Minibinder edits against the bacterial 16S rRNA methyltransferase RsmD

The binder covers a mostly helical surface of RsmD, the 16S rRNA (guanine(966)-N(2))-methyltransferase, where nonpolar side chains lie among serines and charged residues.

Target sequence: MRIISGESRGRKISHDRSGDLRPTSARVREAVFDIIQPYIEGARFLDLFAGTGAVGIEAASRGADNVTFVEISGRRADKLKKVADSFGMKDKVRIIKGEAVAFLRSHDESVYDIIFADPPYKYRYINELVEIIYNKGILRRGGILIIEHDARKKLTDVTGDLIMEKAYRYGDSTITKYRRMDE

Starting binder, 73 residues: QLEEPTEEERQAWISMTMELMEGFPKMSPEERQARVEAKIDEKLFKIYQAMLAKQGLEVKSLSDIVAWIEDLL

Co-folded model of the target and the binder:
């Protein structure tokens, strides 16, 4: 598995910055969409730790068929609704106020083509999330799970039919891509 | 004349707005104005005008875009 910094354009991964003043999260979001762009048109998209909703909003903008946001903060969920409404996305956006693991455990059907997870910095249960997604069949066969996490966190390579295909390092963050294998 | 933005133009509007929203909390009012001036050229300004007009909002200057983004925070 290789980690590639999107900022360096072929340079070694490092903290070397060449004057890019964009927020780190904007650079990571650009990288996420470089990875998932081939799959997004018509996709059912899950933004599991929505936060501001930047990733899920962009997925909707790029042609996802619908986007479900899970956000534990009622205040952030309300702001996200206002933002989505401002972009005319009311009919393709669903916002769930709730905790991510509780949301996943409440499902017993495969419903998503792409799942994105950006858990809080010190979140300890990332490998457990992957296990639940596998066990509940929440990701479609051939679907993609993208996790943004602390670069020092080690994720399991294989969880049932969820296979880690690649990890991309961007400073202190890593973007890890799993695919749910066909058959 | 405010033509209907293309799909690509609407995507640029959304992407730029989300990027600016992410940056704004760490910025002074003067920094926000300067950032919008640096990032929003004449073409993108017209896209903001068209999209915000659909919401009943008249955009006459980049300051109006700054105010609109601040309201989304």
């Amino acid at each position: 598995m290789r980690i590639i910094s999107g900022e360096s354009r072929g340079r070694k991964i490092s903290h070397d910055r060449s004057g890019d003043l964009r927020p780190t999260s904007a650079r990571v979001r650009e990288a996420v969409f470089d990875i998932i762009q081939p799959y997004i048109e018509g996709a059912r998209f899950l933004d599991l730790f929505a936060g501001t909703g930047a990733v899920g909003i962009e997925a909707a903008s790029r042609g996802a068929d619908n986007v479900t946001f899970v956000e534990i903060s009622g205040r952030r969920a309300d702001k996200l609704k206002k933002v989505a409404d401002s972009f005319g996305m009311k009919d393709k956006v669903r916002i769930i106020k709730g905790e991510a693991v509780a949301f996943l455990r409440s499902h017993d059907e495969s419903v998503y083509d792409i799942i994105f997870a950006d858990p809080p910095y010190k979140y300890r249960y990332i490998n457990e999330l992957v296990e639940i997604i596998y066990n509940k069949g929440i990701l479609r066969r051939g679907g993609i799970l993208i996790i943004e996490h602390d670069a020092r966190k080690k994720l399991t390579d294989v969880t049932g039919d969820l296979i880690m295909e690649k990890a991309y390092r961007y400073g202190d963050s890593t973007i890890t891509k799993y695919r749910r294998m066909d058959e | 004349q405010l033509e209907e933005p293309t799909e690509e133009e609407r995507q640029a509007w959304i992407s730029m707005t989300m990027e600016l929203m992410e940056g704004f909390p760490k910025m002074s009012p003067e920094e926000r104005q300067a950032r919008v001036e640096a990032k929003i050229d004449e073409k993108l300004f017209k896209i903001y005008q068209a999209m915000l007009a659909k919401q009943g909002l008249e955009v006459k200057s980049l300051s109006d875009i700054v105010a609109w983004i601040e309201d989304l925070l």

The structures here are modelled, and every effect on binding is a prediction drawn from them, not a measurement.

At the start, the binder's first helix lies across target A54, I57, S61, V83 and F87, while helix 3 reaches target S86 and helix 4 reaches target K82. Each round edits the working design, the best one so far.

Round 1 tries Q11→N/T17→M/E19→D/D71→Y. Q11 hydrogen-bonds to the backbone of target S61, T17 rests on target F87, E19 has no steady partner, and D71 pairs with target K82. Swapped into the working design, the edits sharply impair predicted binding. N11 and M17 keep those neighbours and D19 gains a salt bridge to target R29, but Y71 keeps only a backbone bond to target K82. The lost charge pair may contribute, though it hardly explains so large a drop.

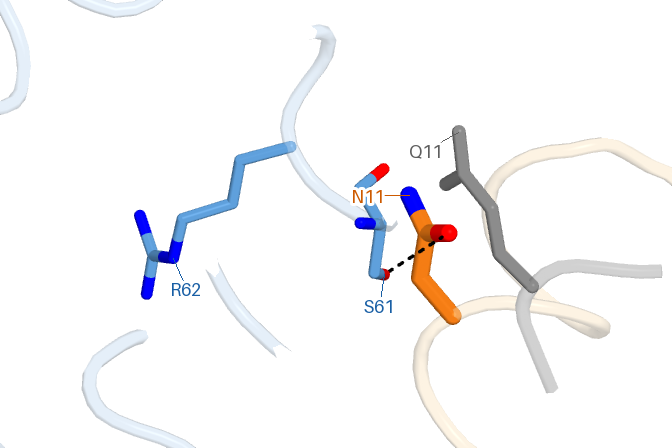
Q11→N beside target S61 and R62, with the old side chain gray, the new one orange and target residues blue. Only one of the repeated predictions is pictured each time, with dashes for its possible hydrogen bonds; the text goes by what most predictions agree on, which may be fewer bonds.

Round 2 tries S15→R/G23→E/I69→V/D71→S. S15 grazes target E58, D71 holds target K82, and the other two make no lasting contact. Relative to the working design, this is predicted to be a roughly equivalent binder. R15 forms a salt bridge with target E58, close to the like-charged target R62, while S71 lets go of the target. The gain and loss may cancel, and the starting design stays.

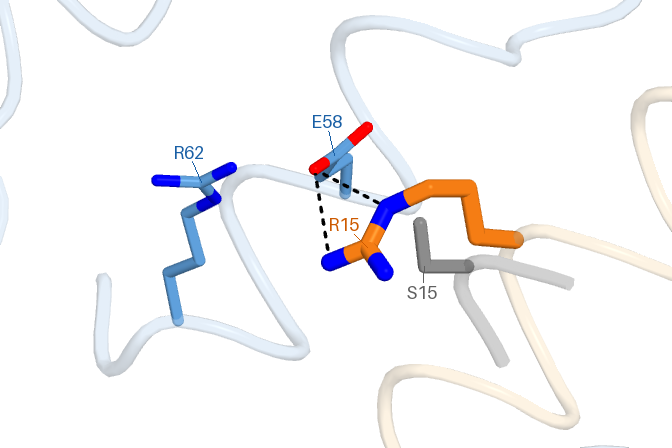
S15→R with target E58 and R62.

Round 3 tries S15→R/L72→F. S15 only brushes target E58, as L72 on helix 4 does target V83 and S86. Following the edits, the complex shows improved predicted binding, and both carry forward. R15 again pairs with target E58, F72 settles against target K82, V83 and S86, and binder E22 gains a hydrogen bond to target T52. The ring probably covers surface that leucine hardly reaches, and this time D71 is retained.

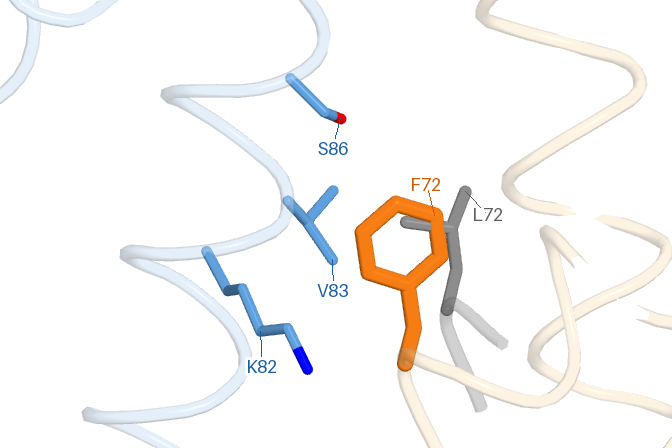
L72→F with target K82, V83 and S86.

Round 4 tries G23→E/M51→E/W68→Y. Only W68 meets the target, lightly, at S86 and F87. In the working design, the edits boost predicted binding, and all three are kept. Y68 hydrogen-bonds to target S86, and binder Q55 adds a bond and packing to the same serine. Neither glutamate finds a steady partner, so this small polar network is the likeliest cause.

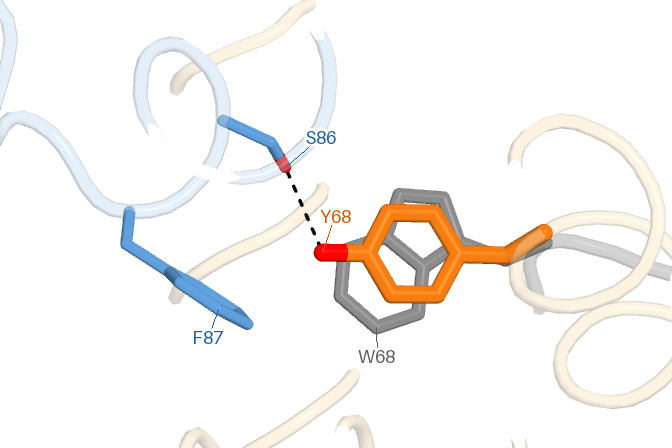
W68→Y with target S86 and F87.

Round 5 tries I14→K/R15→H on helix 1. I14 lies against target S61 and F87, and R15 pairs with target E58. The result is computed to bind about as well as the working design, which stays. K14 lies on target F87 and M89, presumably through its hydrocarbon stem, while H15 only skims target E58. That salt bridge appears dispensable here.

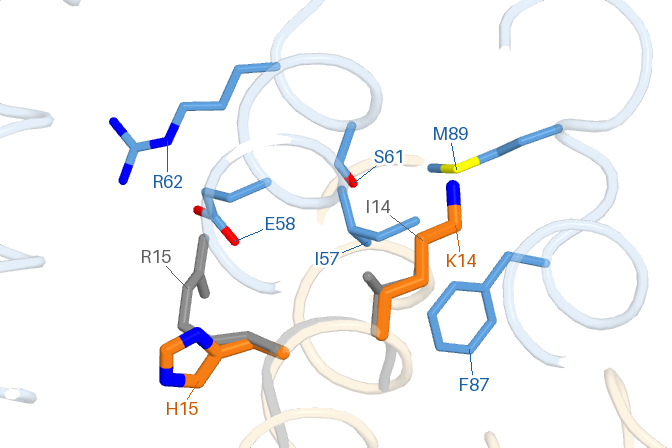
I14→K/R15→H with target E58, S61, F87 and M89.

Round 6 tries R15→Q/Y68→K/D71→E, at residues that bond to target E58, S86 and K82 respectively. After these edits, modelled binding is impaired. Q15 scarcely reaches target E58, K68 and E71 have no steady contact, and binder Q55 loses a bond to target S86. The polar losses probably add up. E71 retains the charge without the salt bridge, suggesting that side-chain length matters.

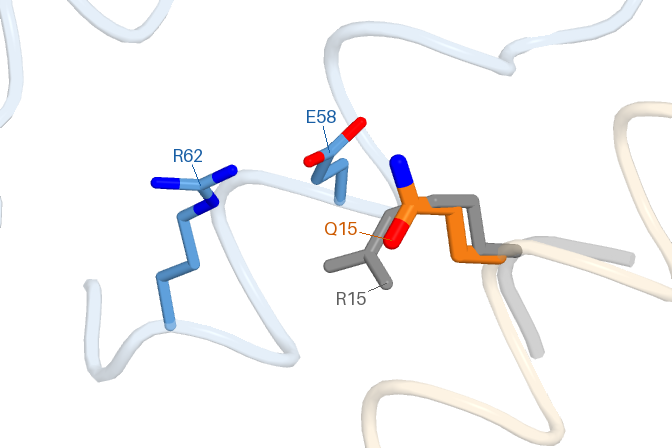
R15→Q with target E58 and R62.

Round 7 tries I14→S/M21→Y. I14 sits on target S61 and F87, and M21 on target V83. Put into the working design, the pair severely impairs predicted binding. The binder cannot be placed with confidence, so there are no contacts to interpret. Serine may offer too little nonpolar surface, or tyrosine may crowd the interface.

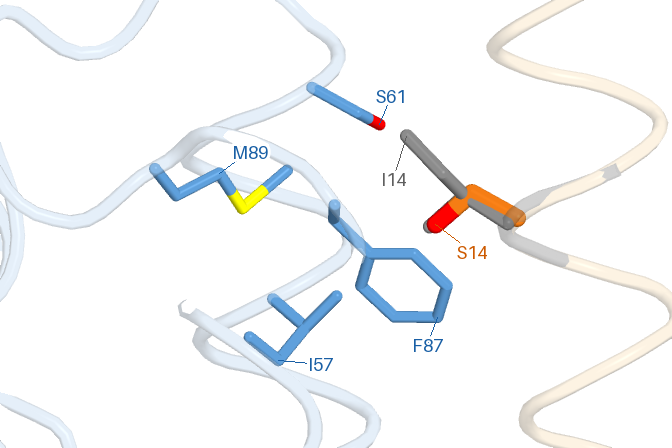
I14→S overlaid on the working design's pose, with target I57, S61, F87 and M89.

Round 8 tries Q11→D/M18→L/F72→Y. Q11 bonds to the backbone of target S61, M18 spans target T52, A54, I57, V83 and F87, and F72 covers target K82, V83 and S86. Against the working design, this is predicted to be a far poorer binder. The pose shifts. D11 still bonds to target S61, but L18 misses target T52 and V83, Y72 misses target S86, and binder D71 loses its salt bridge. Branched leucine may lack methionine's reach, though that edit is not isolated.

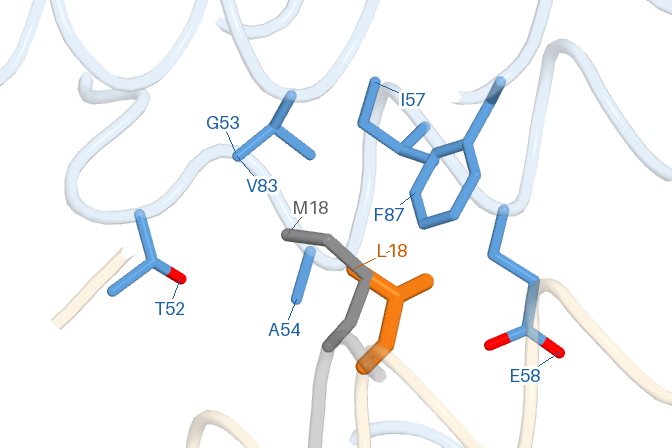
M18→L with target T52, A54, I57, V83 and F87.

Round 9 tries E3→P/M21→I/F24→L/L62→Y. Of these, only M21 steadily touches the target, at V83. Following the edits, the modelled complex shows improved binding, and all four join the working design. I21 reaches target T52 as well as V83, and the backbone of binder D71 gains a bond to target K79. Isoleucine plausibly fits more snugly, although the other edits could help indirectly through the fold.

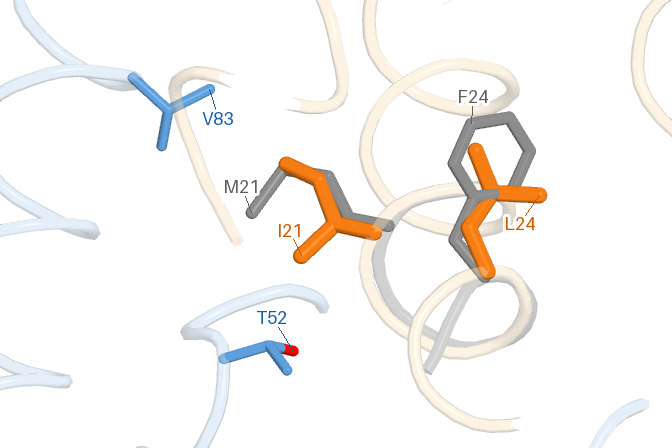
M21→I/F24→L with target T52 and V83.

Round 10 tries Q11→M/E22→K/D71→P/F72→M. Q11 bonds to target S61, E22 to target R29 and T52, and D71 to target K79 and K82, while F72 covers target K82, V83 and S86. Swapped in, the edits greatly weaken predicted binding. M72 keeps the ring's partners and M11 leans on target R62, but K22 disengages and P71 merely grazes target K82. Removing both acids that face positive target residues is a likely cause, and proline may also distort helix 4.

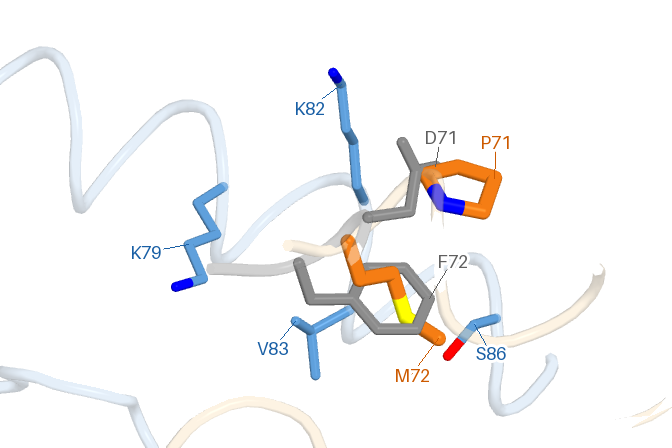
D71→P/F72→M with target K79, K82, V83 and S86.

Round 11 tries W13→F/I14→R/Y68→W/F72→R. W13 and I14 lie on target F87, Y68 bonds to target S86, and F72 covers target K82, V83 and S86. Compared with the working design, this is expected to be a poorer binder. F13 and R14 stay on target F87, but W68 only rests on target S86, and binder Q55 loses a bond there. R72 bonds to that serine but brings positive charge near target K82. Repulsion and the disrupted network may both contribute.

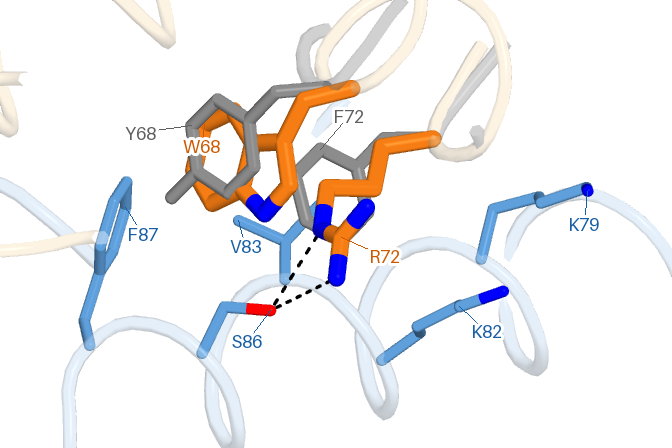
Y68→W/F72→R with target K82, V83, S86 and F87.

Round 12 tries R15→D/E22→L. R15 pairs with target E58, while E22 pairs with target R29 and bonds to target T52. With these edits, the complex shows impaired predicted binding. Neither new residue holds a contact, and the binder shifts, its Q11 and I14 losing contacts with target S61. Aspartate is probably repelled by target E58, and leucine cannot replace glutamate's polar bonds.

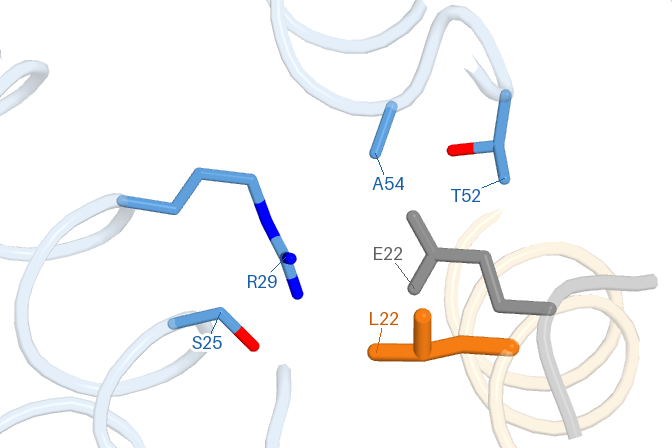
E22→L with target S25, R29, T52 and A54.

Round 13 tries F72→W/L73→N at the binder's C terminus. F72 covers target K82, V83 and S86, and the backbone of L73 bonds to target R75. Introduced into the working design, the pair strongly impairs computed binding. W72 keeps the same partners, N73 bonds to target K79 instead, and binder Q55 and Y68 each lose a bond to target S86. The bulkier ring or the relocated terminus may push these neighbours out of position.

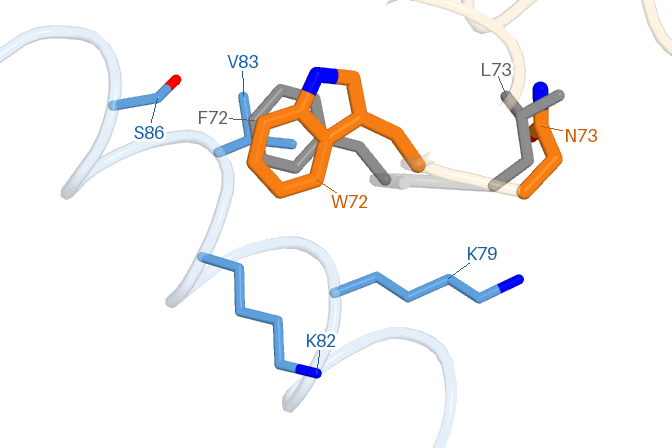
F72→W/L73→N with target K79, K82, V83 and S86.

Round 14 tries Q11→E/W13→V/M18→T. Q11 bonds to target S61, W13 rests on target F87, and M18 stretches from target T52 across to F87. Relative to the working design, the predicted result is a much poorer binder. No reliable pose emerges. One possible reason is that two smaller side chains leave the target's nonpolar patch poorly covered.

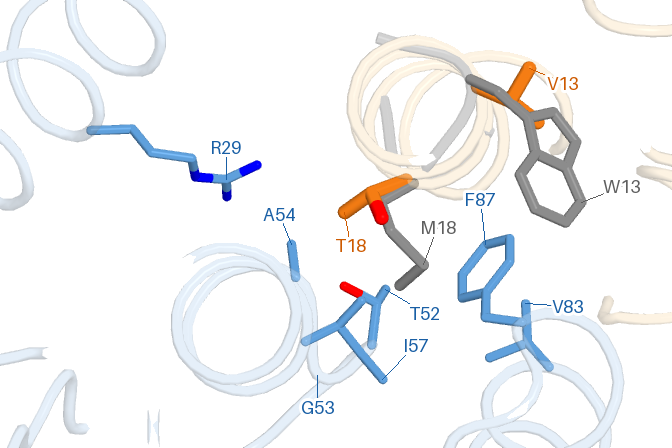
W13→V/M18→T overlaid on the working design's pose, with target T52, A54, I57, V83 and F87.

Round 15 tries R10→K/M18→Y/Q55→S/L73→W. R10 bonds to the backbone of target F87, M18 covers the nonpolar patch, Q55 holds target S86, and L73 bonds to target R75. Following the edits, predicted binding falls steeply. Y18 keeps methionine's partners and adds target G53 and a bond to the backbone of target T52. However, K10, S55 and binder I21 lose their contacts, and W73 just brushes target K79. The losses elsewhere seem to outweigh anything tyrosine adds.

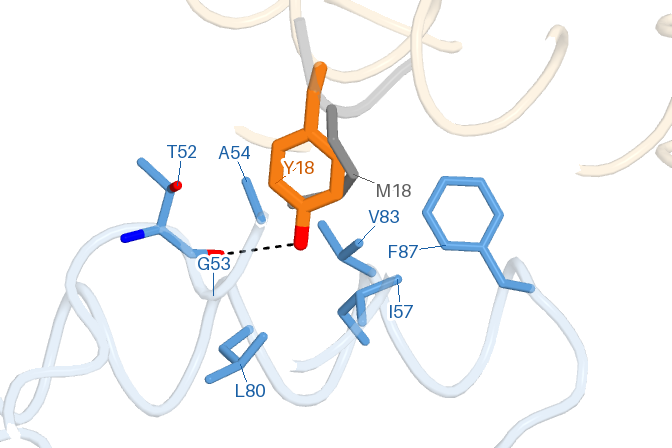
M18→Y with target T52, G53, A54, I57, V83 and F87.

Round 16 tries E22→D/F72→I. E22 engages target R29 and T52, and F72 covers target K82, V83 and S86. Swapped into the working design, the edits greatly impair modelled binding. D22 loses the salt bridge and hardly reaches target T52, while I72 keeps only target V83. Each edit preserves its residue's general chemistry, so lost reach is the likely problem.

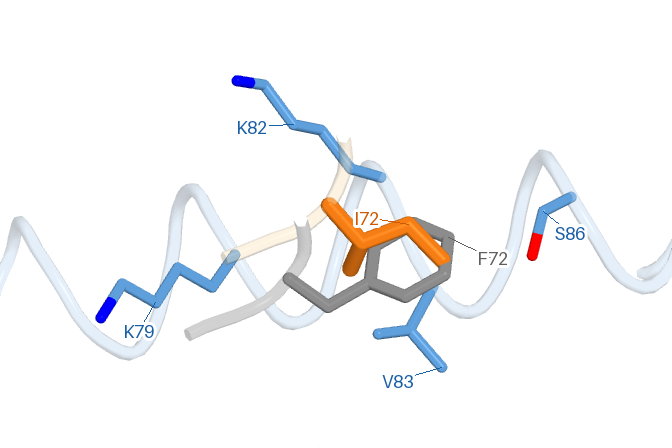
F72→I with target K79, K82, V83 and S86.

Round 17 tries T17→P/Q55→R. T17 lies on target F87, and Q55 bonds to both the backbone and side chain of target S86. Next to the working design, this is predicted to be a far weaker binder. Its placement is too uncertain to give contacts. Proline may kink helix 1, and arginine may not fit where glutamine does.

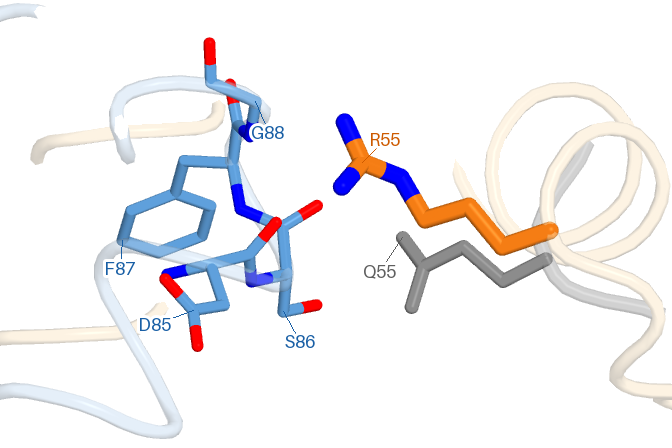
Q55→R overlaid on the working design's pose, with target D85, S86, F87 and G88.

The best design overall comes from round 9 and is predicted to bind far better than the start, with a confidently modelled interface. It carries E3→P/S15→R/M21→I/G23→E/F24→L/M51→E/L62→Y/W68→Y/L72→F.

Final sequence: QLPEPTEEERQAWIRMTMELIEELPKMSPEERQARVEAKIDEKLFKIYQAELAKQGLEVKSYSDIVAYIEDFL

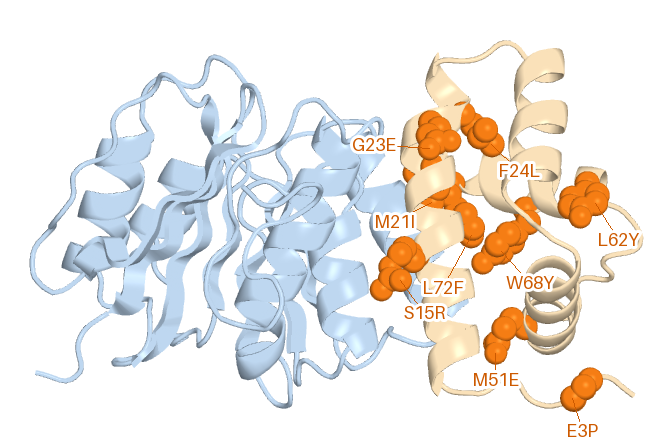
The final complex, with the target pale blue, the binder pale orange and side chains that differ from the start as orange spheres.

Because every round combines edits, preferences at single positions are inferences. On the binder's first helix, the predictions favor a largely nonpolar face: W13, I14 and T17 around target F87, flexible M18 across the central patch, and compact I21 on target T52 and V83. Polar residues flank it, with R10 and Q11 bonding to the target backbone and the long acid E22 reaching target R29 and T52. R15 suits target E58 but seems replaceable.

On helices 3 and 4, the predictions favor Q55 and Y68 as hydrogen-bond partners for target S86, aspartate at 71 facing target K82, and phenylalanine at 72 over target K82, V83 and S86, followed by L73 with its backbone bond to target R75. They disfavor designs that shorten binder residues 18 or 22, remove the acid at 22, put larger rings at 18, 21 or 72, place positive charge at 72, or introduce proline into a contacting helix.